The binder covered a surface formed by two loops and the C-terminal helix of a PemK/MazF family toxin from Bacilli, part of a type II toxin-antitoxin system. The patch combined exposed aromatic and aliphatic side chains with histidines and charged residues. The starting design, a 79-residue minibinder, met it mainly through its second and third helices and the loop that followed.

Target sequence: MATKKIGYQELEQGDIIFVSLNPTKGHEQRGHCPCIVLTKKMSYLNYMYGVAPITSKSKRFPLHIPLPEHLTTKGEVLLEHHRMIDLETREFSFVEKAPQELMEECSAKIKLLY

Starting binder sequence: MSILELIKKIAETGDEKYFIELAEEVRKKSRDPREKRALFKSIADENPEGFGVNENGEPIPLPEVLKKLQKKHPKFFSQ

Folding the sequences together gives this model.
């Protein structure tokens, strides 16, 4: 997967990144994992971003949002696994930007969790 | 319709309207985003085959998943 090093200040909503996640319990992958940035840059704590992991496993679940086929990244966004992470302290790289239509669907579905 | 019944309908049909209704019922039981997200994670994670029907058009079985959800998240399945 082709990636590019950028600073966390350059990230935008819809960016797909390859990021090193701290070990956690459950279904999170160790090492570098593809994630999608769900949030816009905050004016305070501008290193904190909401992200959701992307998995290559497919199953029918309303919070698993398939990526469009034209993207280099393949799989489904796991919205129930979204979390806020500190991208100043984590190693990450930029992959590509997802289309706005996907981000609108992600936003609508994420609101159902709240 | 109860949270239990809505999970069954989602499993049987895959219809997003039941998921929206489920989210509304879940809000009635809790205002804590962490509790609600834990339930939705469990619904996804404890059902490794997903929802709906298999390749033969048969419903994917849920009974053990439902028992696990009720045990792990009793607040959402109380009367």
């Amino acid at each position: 997967m082709a990636t590019k090093k950028i600073g966390y200040q350059e990230l935008e909503q819809g960016d797909i990144i390859f990021v090193s996640l701290n070990p956690t319990k459950g279904h999170e992958q160790r090492g570098h994992c593809p994630c999608i940035v769900l949030t816009k840059k905050m004016s305070y704590l501008n290193y904190m971003y909401g992200v959701a992991p992307i998995t290559s496993k497919s199953k029918r679940f309303p919070l698993h949002i398939p990526l469009p086929e034209h993207l280099t990244t393949k799989g489904e966004v796991l919205l129930e696994h979204h979390r806020m992470i500190d991208l100043e302290t984590r190693e990450f790289s930029f992959v590509e930007k997802a289309p706005q239509e996907l981000m609108e669907e992600c936003s609508a579905k994420i609101k159902l969790l709240y | 319709m109860s949270i239990l019944e809505l999970i069954k309908k989602i499993a049987e049909t895959g219809d997003e309207k039941y998921f929206i209704e489920l989210a509304e019922e879940v809000r009635k039981k809790s205002r804590d985003p962490r509790e609600k997200r834990a339930l939705f994670k469990s619904i996804a994670d404890e059902n490794p085959e997903g929802f709906g029907v298999n390749e033969n058009g048969e419903p994917i079985p849920l009974p053990e998943v439902l028992k696990k959800l009720q045990k792990k998240h009793p607040k959402f399945f109380s009367q």

Nothing was measured: all structures and effects described here were computed predictions. Each mutant carried substitutions in the binder and was made from, and compared with, the incumbent, the best design up to that point.

D45S replaced an aspartate in the third helix that hydrogen-bonded to target His81 while lying near the like charge of target Glu80. The substitution was a predicted loss for binding. Ser45 made no lasting contact, and binder Ala44 and Asn47 lost their backbone hydrogen bonds to target Lys59. The bond to His81 was probably worth more than relief from the repulsion.

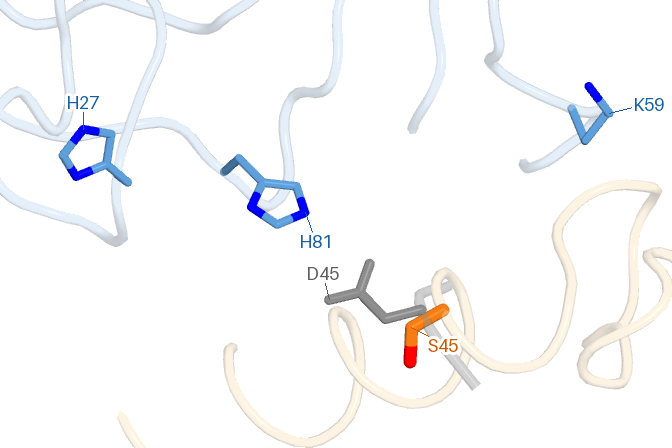
D45S is shown with target His27, Lys59 and His81, with the old side chain gray, the new one orange and target residues blue, as in all close-ups. Here and below, any dashes link polar atoms that lie close in one sampled model; the discussion ignores those that don't recur across predictions.

A44I/D45Y altered the same aspartate along with Ala44, which rested against target Phe61 and Glu80 and bonded to Lys59 through its backbone. When this pair was modeled, the complex was severely destabilized. No reliable binding arrangement emerged. Crowding at the snug alanine site was a plausible cause, as was loss of the aspartate, but the two could not be separated.

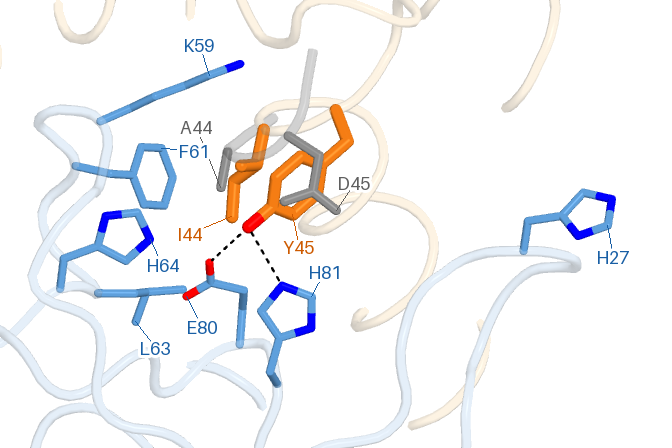
A44I/D45Y is shown with target His27, Lys59, Phe61, Leu63, His64, Glu80 and His81.

A23S/F51W changed an alanine in the second helix that touched target Leu112, and a loop phenylalanine that lay against target Phe61 and formed backbone hydrogen bonds with Arg60. The predicted effect on binding was about neutral, and the incumbent was retained. Ser23 added a hydrogen bond to the Leu112 backbone, whereas Trp51 kept the Phe61 contact but lost the bonds to Arg60. These changes may have offset each other.

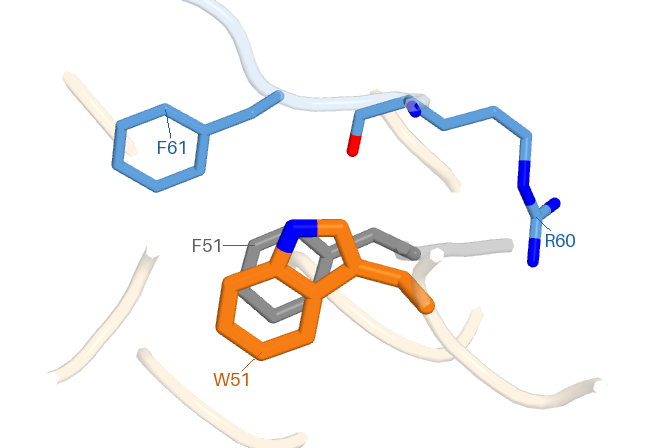
F51W is shown with target Arg60 and Phe61.

E16D/F51L shortened Glu16 of the second helix, which leaned on target Lys109 and formed a salt bridge with it, and replaced Phe51, the neighbor of target Arg60 and Phe61. All told, this mutant was predicted to bind more strongly, and it became the incumbent. Asp16 preserved the salt bridge, while Leu51 had no persistent contact. Binder Arg37 gained a hydrogen bond to the target His82 backbone and a contact with the Tyr114 ring. The binder may have settled differently, but neither substitution could be credited alone.

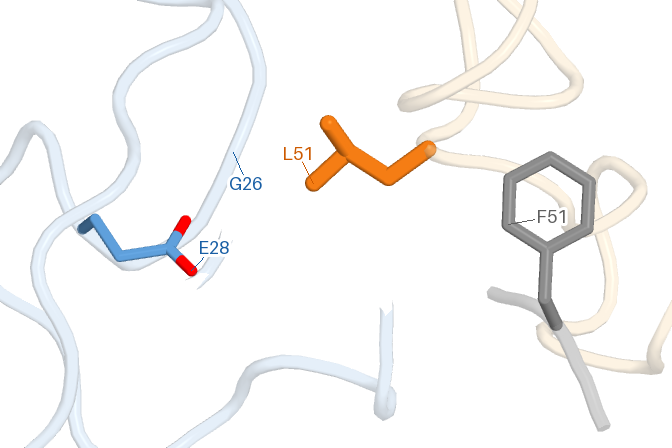
F51L is shown with target Gly26 and Glu28, with the old binder superimposed on the new pose.

A44K/E49R placed long, positive side chains at Ala44, beside target Phe61 and Glu80, and at Glu49, a loop residue without a regular partner. The computed binding outcome, relative to the incumbent, was a large loss. The binder could not be placed with confidence. As with isoleucine, position 44 may have lacked room, although the added charge could also have been repelled by target Lys59 and Arg60.

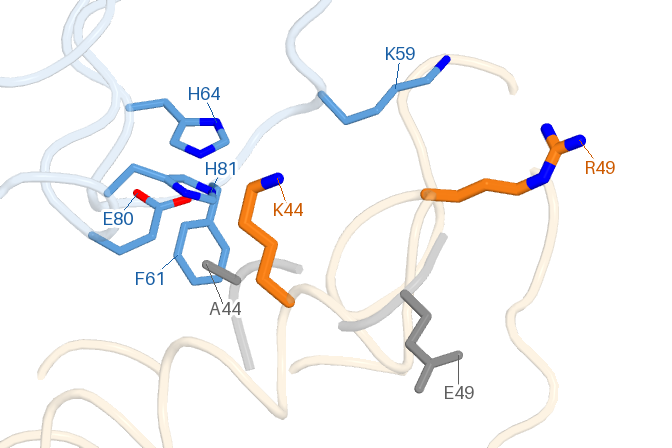
A44K/E49R is shown with target Lys59, Phe61, His64, Glu80 and His81.

R27F/K36Y exchanged Arg27 in the second helix and Lys36 in the third, which hydrogen-bonded to the backbone of target Lys111 and Tyr114, respectively. The pair was a major predicted loss for binding. The model gave no dependable complex. Flexible, positive side chains suit the exposed backbone oxygens at the end of a helix and chain, and aromatic rings probably could not take over that role.

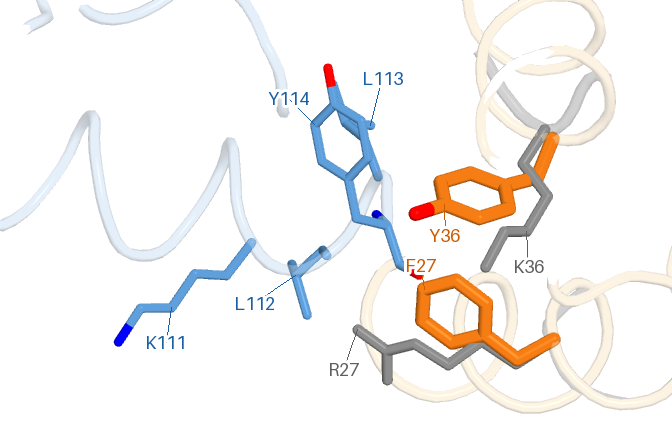
R27F/K36Y is shown with target Lys111, Leu112, Leu113 and Tyr114, with the mutant superimposed on the earlier design's pose.

F40Q/I43M changed two hydrophobic residues in the third helix: Phe40, which contacted target Leu113, and Ile43, which contacted target Phe61. In the model, the complex was greatly destabilized. Its geometry was too uncertain to assign contacts. A polar glutamine would be a poor cover for this nonpolar surface, though the more flexible methionine may have contributed.

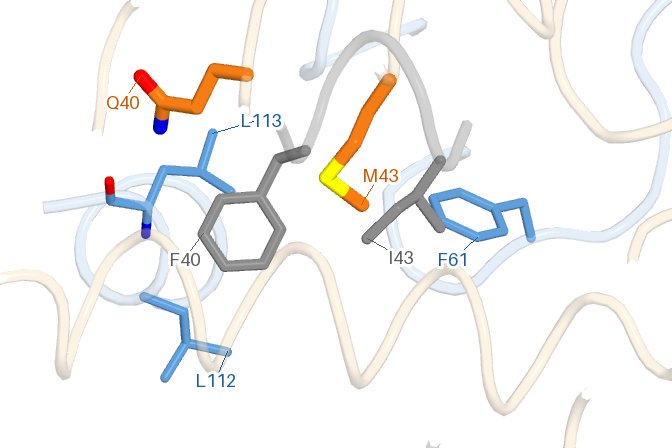
F40Q/I43M is shown with target Phe61, Leu112 and Leu113, with the mutant superimposed on the earlier design's pose.

L51W put an aromatic ring back in the loop, where Leu51 made no sustained contact with the target. Judged against the incumbent, the effect was a reduction in predicted binding. Trp51 reached target Phe61 and formed a backbone hydrogen bond with Arg60, but binder Arg37 lost hydrogen bonds to the side chains of target His82 and Tyr114. A large ring here may have gained local contact at the expense of fit elsewhere, consistent with tryptophan having brought no evident advantage over phenylalanine earlier.

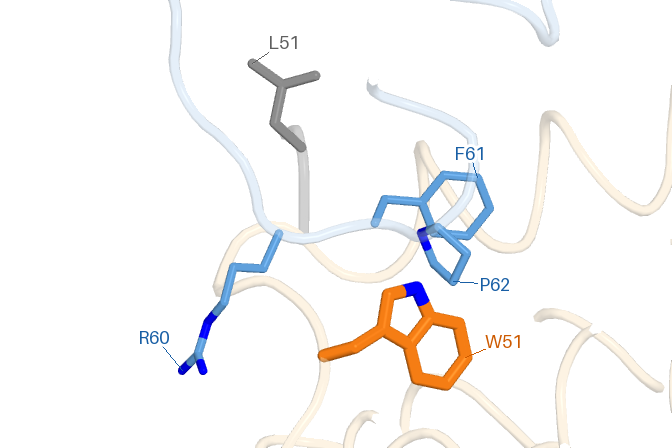
L51W is shown with target Arg60, Phe61 and Pro62, with the old binder superimposed on the new pose.

E12N removed a charge from the first helix, at a glutamate that did not regularly touch the target. Overall, the mutant was expected to bind much as the incumbent did, and it was not adopted. Asn12 likewise found no partner, so exchanging one polar side chain for another apparently mattered little.

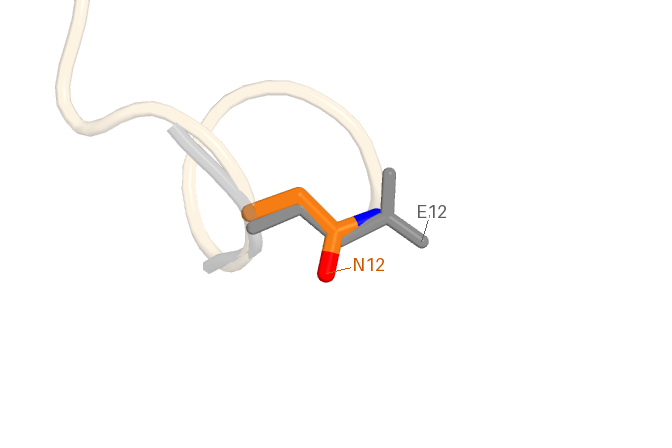
E12N is shown with no target residue near enough to be drawn.

K41R/E49K changed Lys41 of the third helix, which lay against target His81, and reversed the charge of the unengaged Glu49. With the incumbent as the reference, the predicted binding outcome was a loss. Arg41 added hydrogen bonds to the backbone of target Glu80 and His82, but Lys49 sat close to the positive target Arg60. That repulsion may have outweighed the new bonds, although neither substitution was tested alone.

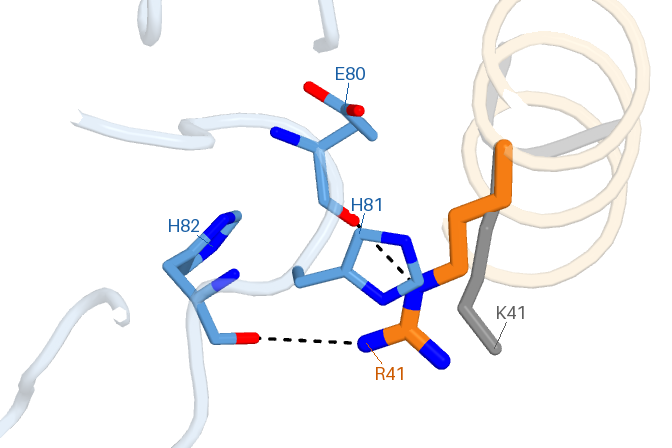
K41R is shown with target Glu80, His81 and His82.

K36R kept the positive charge of the residue that bonded to the backbone of target Tyr114. This substitution was a loss for modeled binding. Arg36 retained that bond, but binder Arg37 and Asp45 lost their hydrogen bonds to the side chains of target His82 and His81, respectively. Despite some new contacts elsewhere, the bulkier guanidinium group seemed to have disturbed the seating of the third helix.

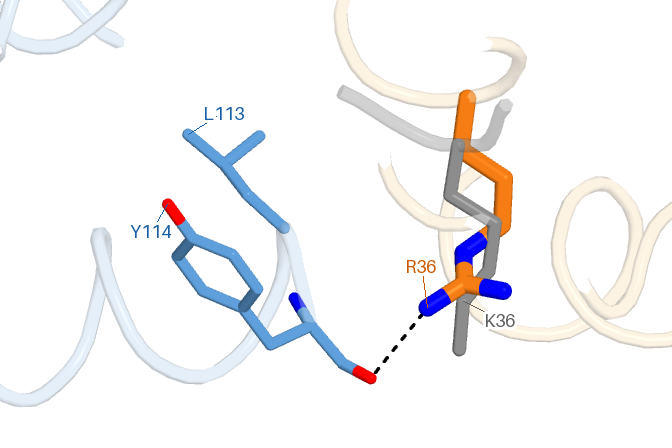
K36R is shown with target Leu113 and Tyr114.

P33R replaced a proline near the start of the third helix that rested on target Tyr114. When it was modeled, the complex was markedly destabilized. Arg33 still touched the tyrosine, but binder Arg37 lost its hydrogen bonds to the side chains of target His82 and Tyr114. The compact, rigid proline probably helped to start the helix and left room for Arg37.

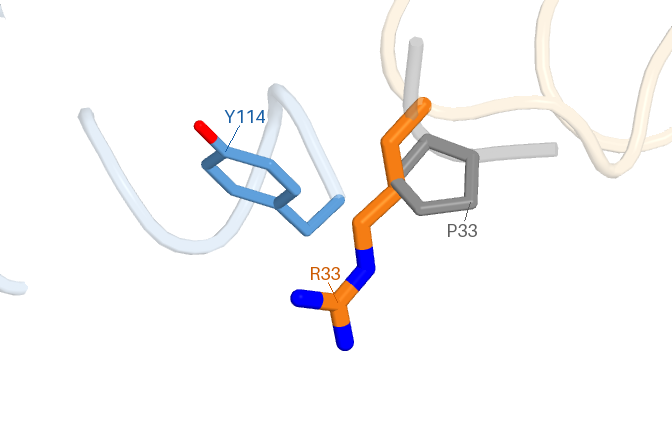
P33R is shown with target Tyr114.

R37E/E46W altered two residues of the third helix. Arg37 hydrogen-bonded to target His82 and Tyr114 and also lay against Leu113, whereas Glu46 only grazed target Lys59. The computed effect on binding was a steep reduction. No trustworthy placement was obtained. Reversing the charge of the well-connected arginine, near target Glu80 and the chain terminus, was the likelier cause, but the tryptophan could not be excluded.

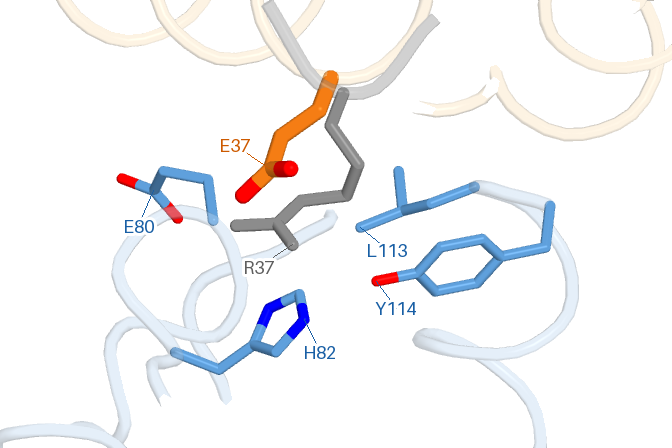
R37E is shown with target Glu80, His82, Leu113 and Tyr114.

F19I/E49D changed Phe19 of the second helix, which contacted target Phe61, Pro62, Leu63 and Leu112, and shortened the unpartnered Glu49. Taken together, the substitutions were predicted to strengthen binding, and both were carried forward. Ile19 kept the same partners, and Asp49 brushed target Ser58 and Lys59. Binder Phe40 regained contact with target Leu63, while binder Glu12 and Ala44 made backbone hydrogen bonds to target Arg60 and Lys59, respectively. A smaller hydrophobic residue may have let this loop approach more closely, with the aspartate suiting its positive charge, but the individual shares were unknown.

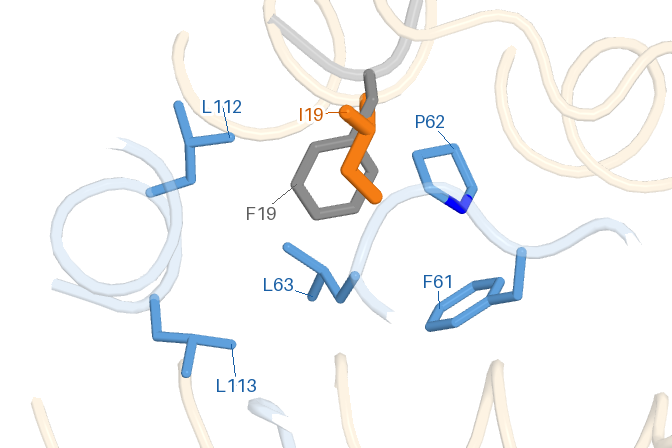
F19I is shown with target Phe61, Pro62, Leu63, Leu112 and Leu113.

E12V placed a nonpolar side chain on the first helix, where the backbone of Glu12 now bonded to target Arg60. Against the incumbent, the predicted binding outcome was a gain, and the mutant took its place. Val12 kept the same backbone bond and added nothing new, so the contacts did not explain the result. Removal of charge alone seemed an unlikely reason, since asparagine had been neutral, albeit in an earlier design.

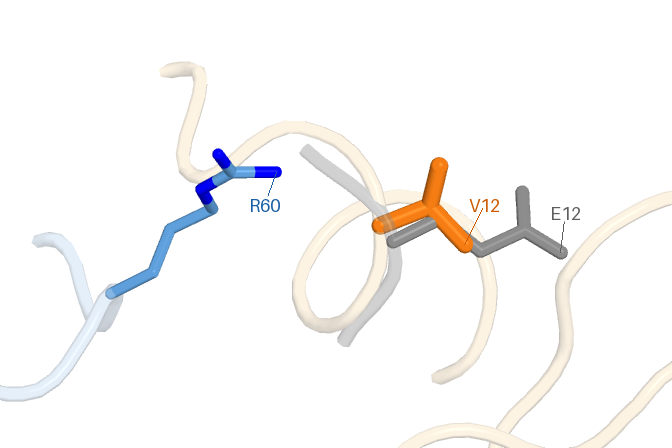
E12V is shown with target Arg60.

D45L/Q70E replaced Asp45, still bonded to target His81 beside Glu80, and Gln70 of the fourth helix, which had no regular contact. The combination was a large predicted loss for binding. Leu45 only skimmed target Lys59, and Glu70 remained unengaged. Binder Val12 lost its bond to target Arg60, and binder Arg37 lost its hold on the target His82 backbone and Tyr114 ring. Leucine's inability to hydrogen-bond to His81 was a likely factor, in line with the serine mutant.

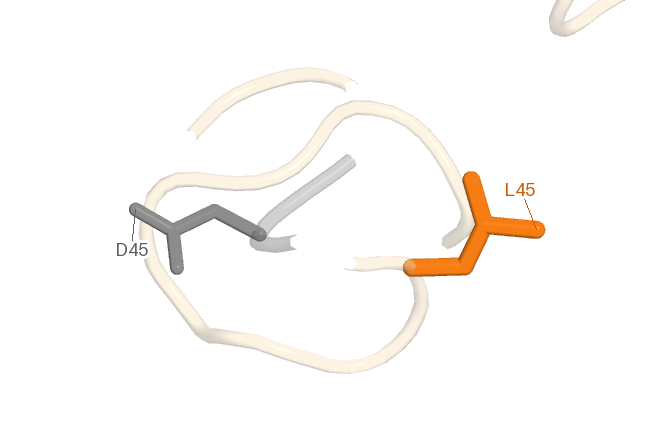
D45L is shown with the old binder superimposed on the new pose and no target residue near enough to be drawn.

P33F/D45G changed both ends of the third helix: the proline on target Tyr114 and the aspartate bonded to target His81. The modeled complex was strongly destabilized. Phe33 spread across target His82, Leu113 and Tyr114, while binder Arg37 no longer lay against His82 or Tyr114. Gly45 lost the His81 bond, and binder Val12 its bond to target Arg60. The ring may have displaced the arginine, and glycine may have loosened the helix; other substitutions at each position had already been unfavorable on their own.

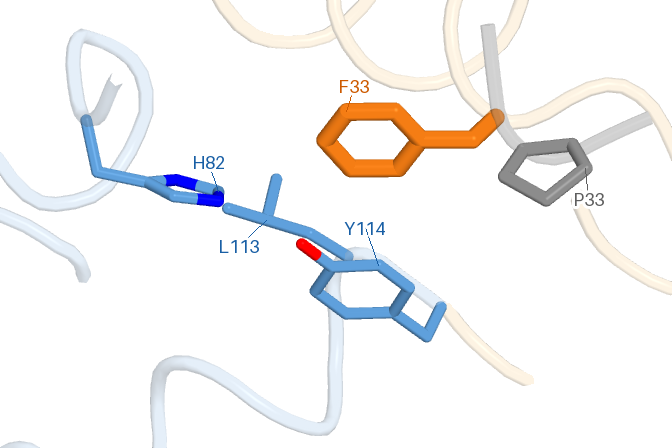
P33F is shown with target His82, Leu113 and Tyr114.

The best design overall carried E12V/E16D/F19I/E49D/F51L. It was predicted to bind far better than the starting design, with a confidently modeled interface.

Final binder sequence: MSILELIKKIAVTGDDKYIIELAEEVRKKSRDPREKRALFKSIADENPDGLGVNENGEPIPLPEVLKKLQKKHPKFFSQ

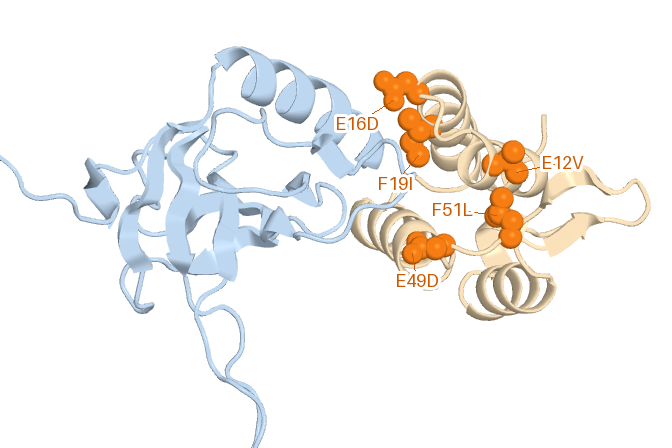
The whole final complex is shown with the target pale blue, the binder pale orange and the side chains that differ from the start as orange spheres.

The predictions favored a closely fitted hydrophobic center over target Phe61, Pro62, Leu63, Leu112 and Leu113, supplied by binder Ile10, Ile19, Ile20, Ala23, Phe40, Ile43 and a small Ala44. Around it, they favored binder Arg27 and Lys36 on the target's C-terminal backbone, Pro33 on target Tyr114, and Arg37 across target His82, Leu113 and Tyr114. Acidic residues suited binder position 16, opposite target Lys109, and position 45, where aspartate bonded to target His81 and was preferred despite the nearby Glu80. Backbone hydrogen bonds from binder positions 12, 44 and 47 held target Lys59 and Arg60, with valine favored at 12 and leucine over tryptophan at 51.

The predictions argued against arginine at binder position 33 or 36 and against giving up Asp45. On the less direct evidence of paired substitutions, they also disfavored bulk at 44, aromatic rings at 27, 33 and 36, a polar residue at 40, negative charge at 37 and positive charge at 49. Added local contacts often failed to improve predicted binding when existing ones were disturbed.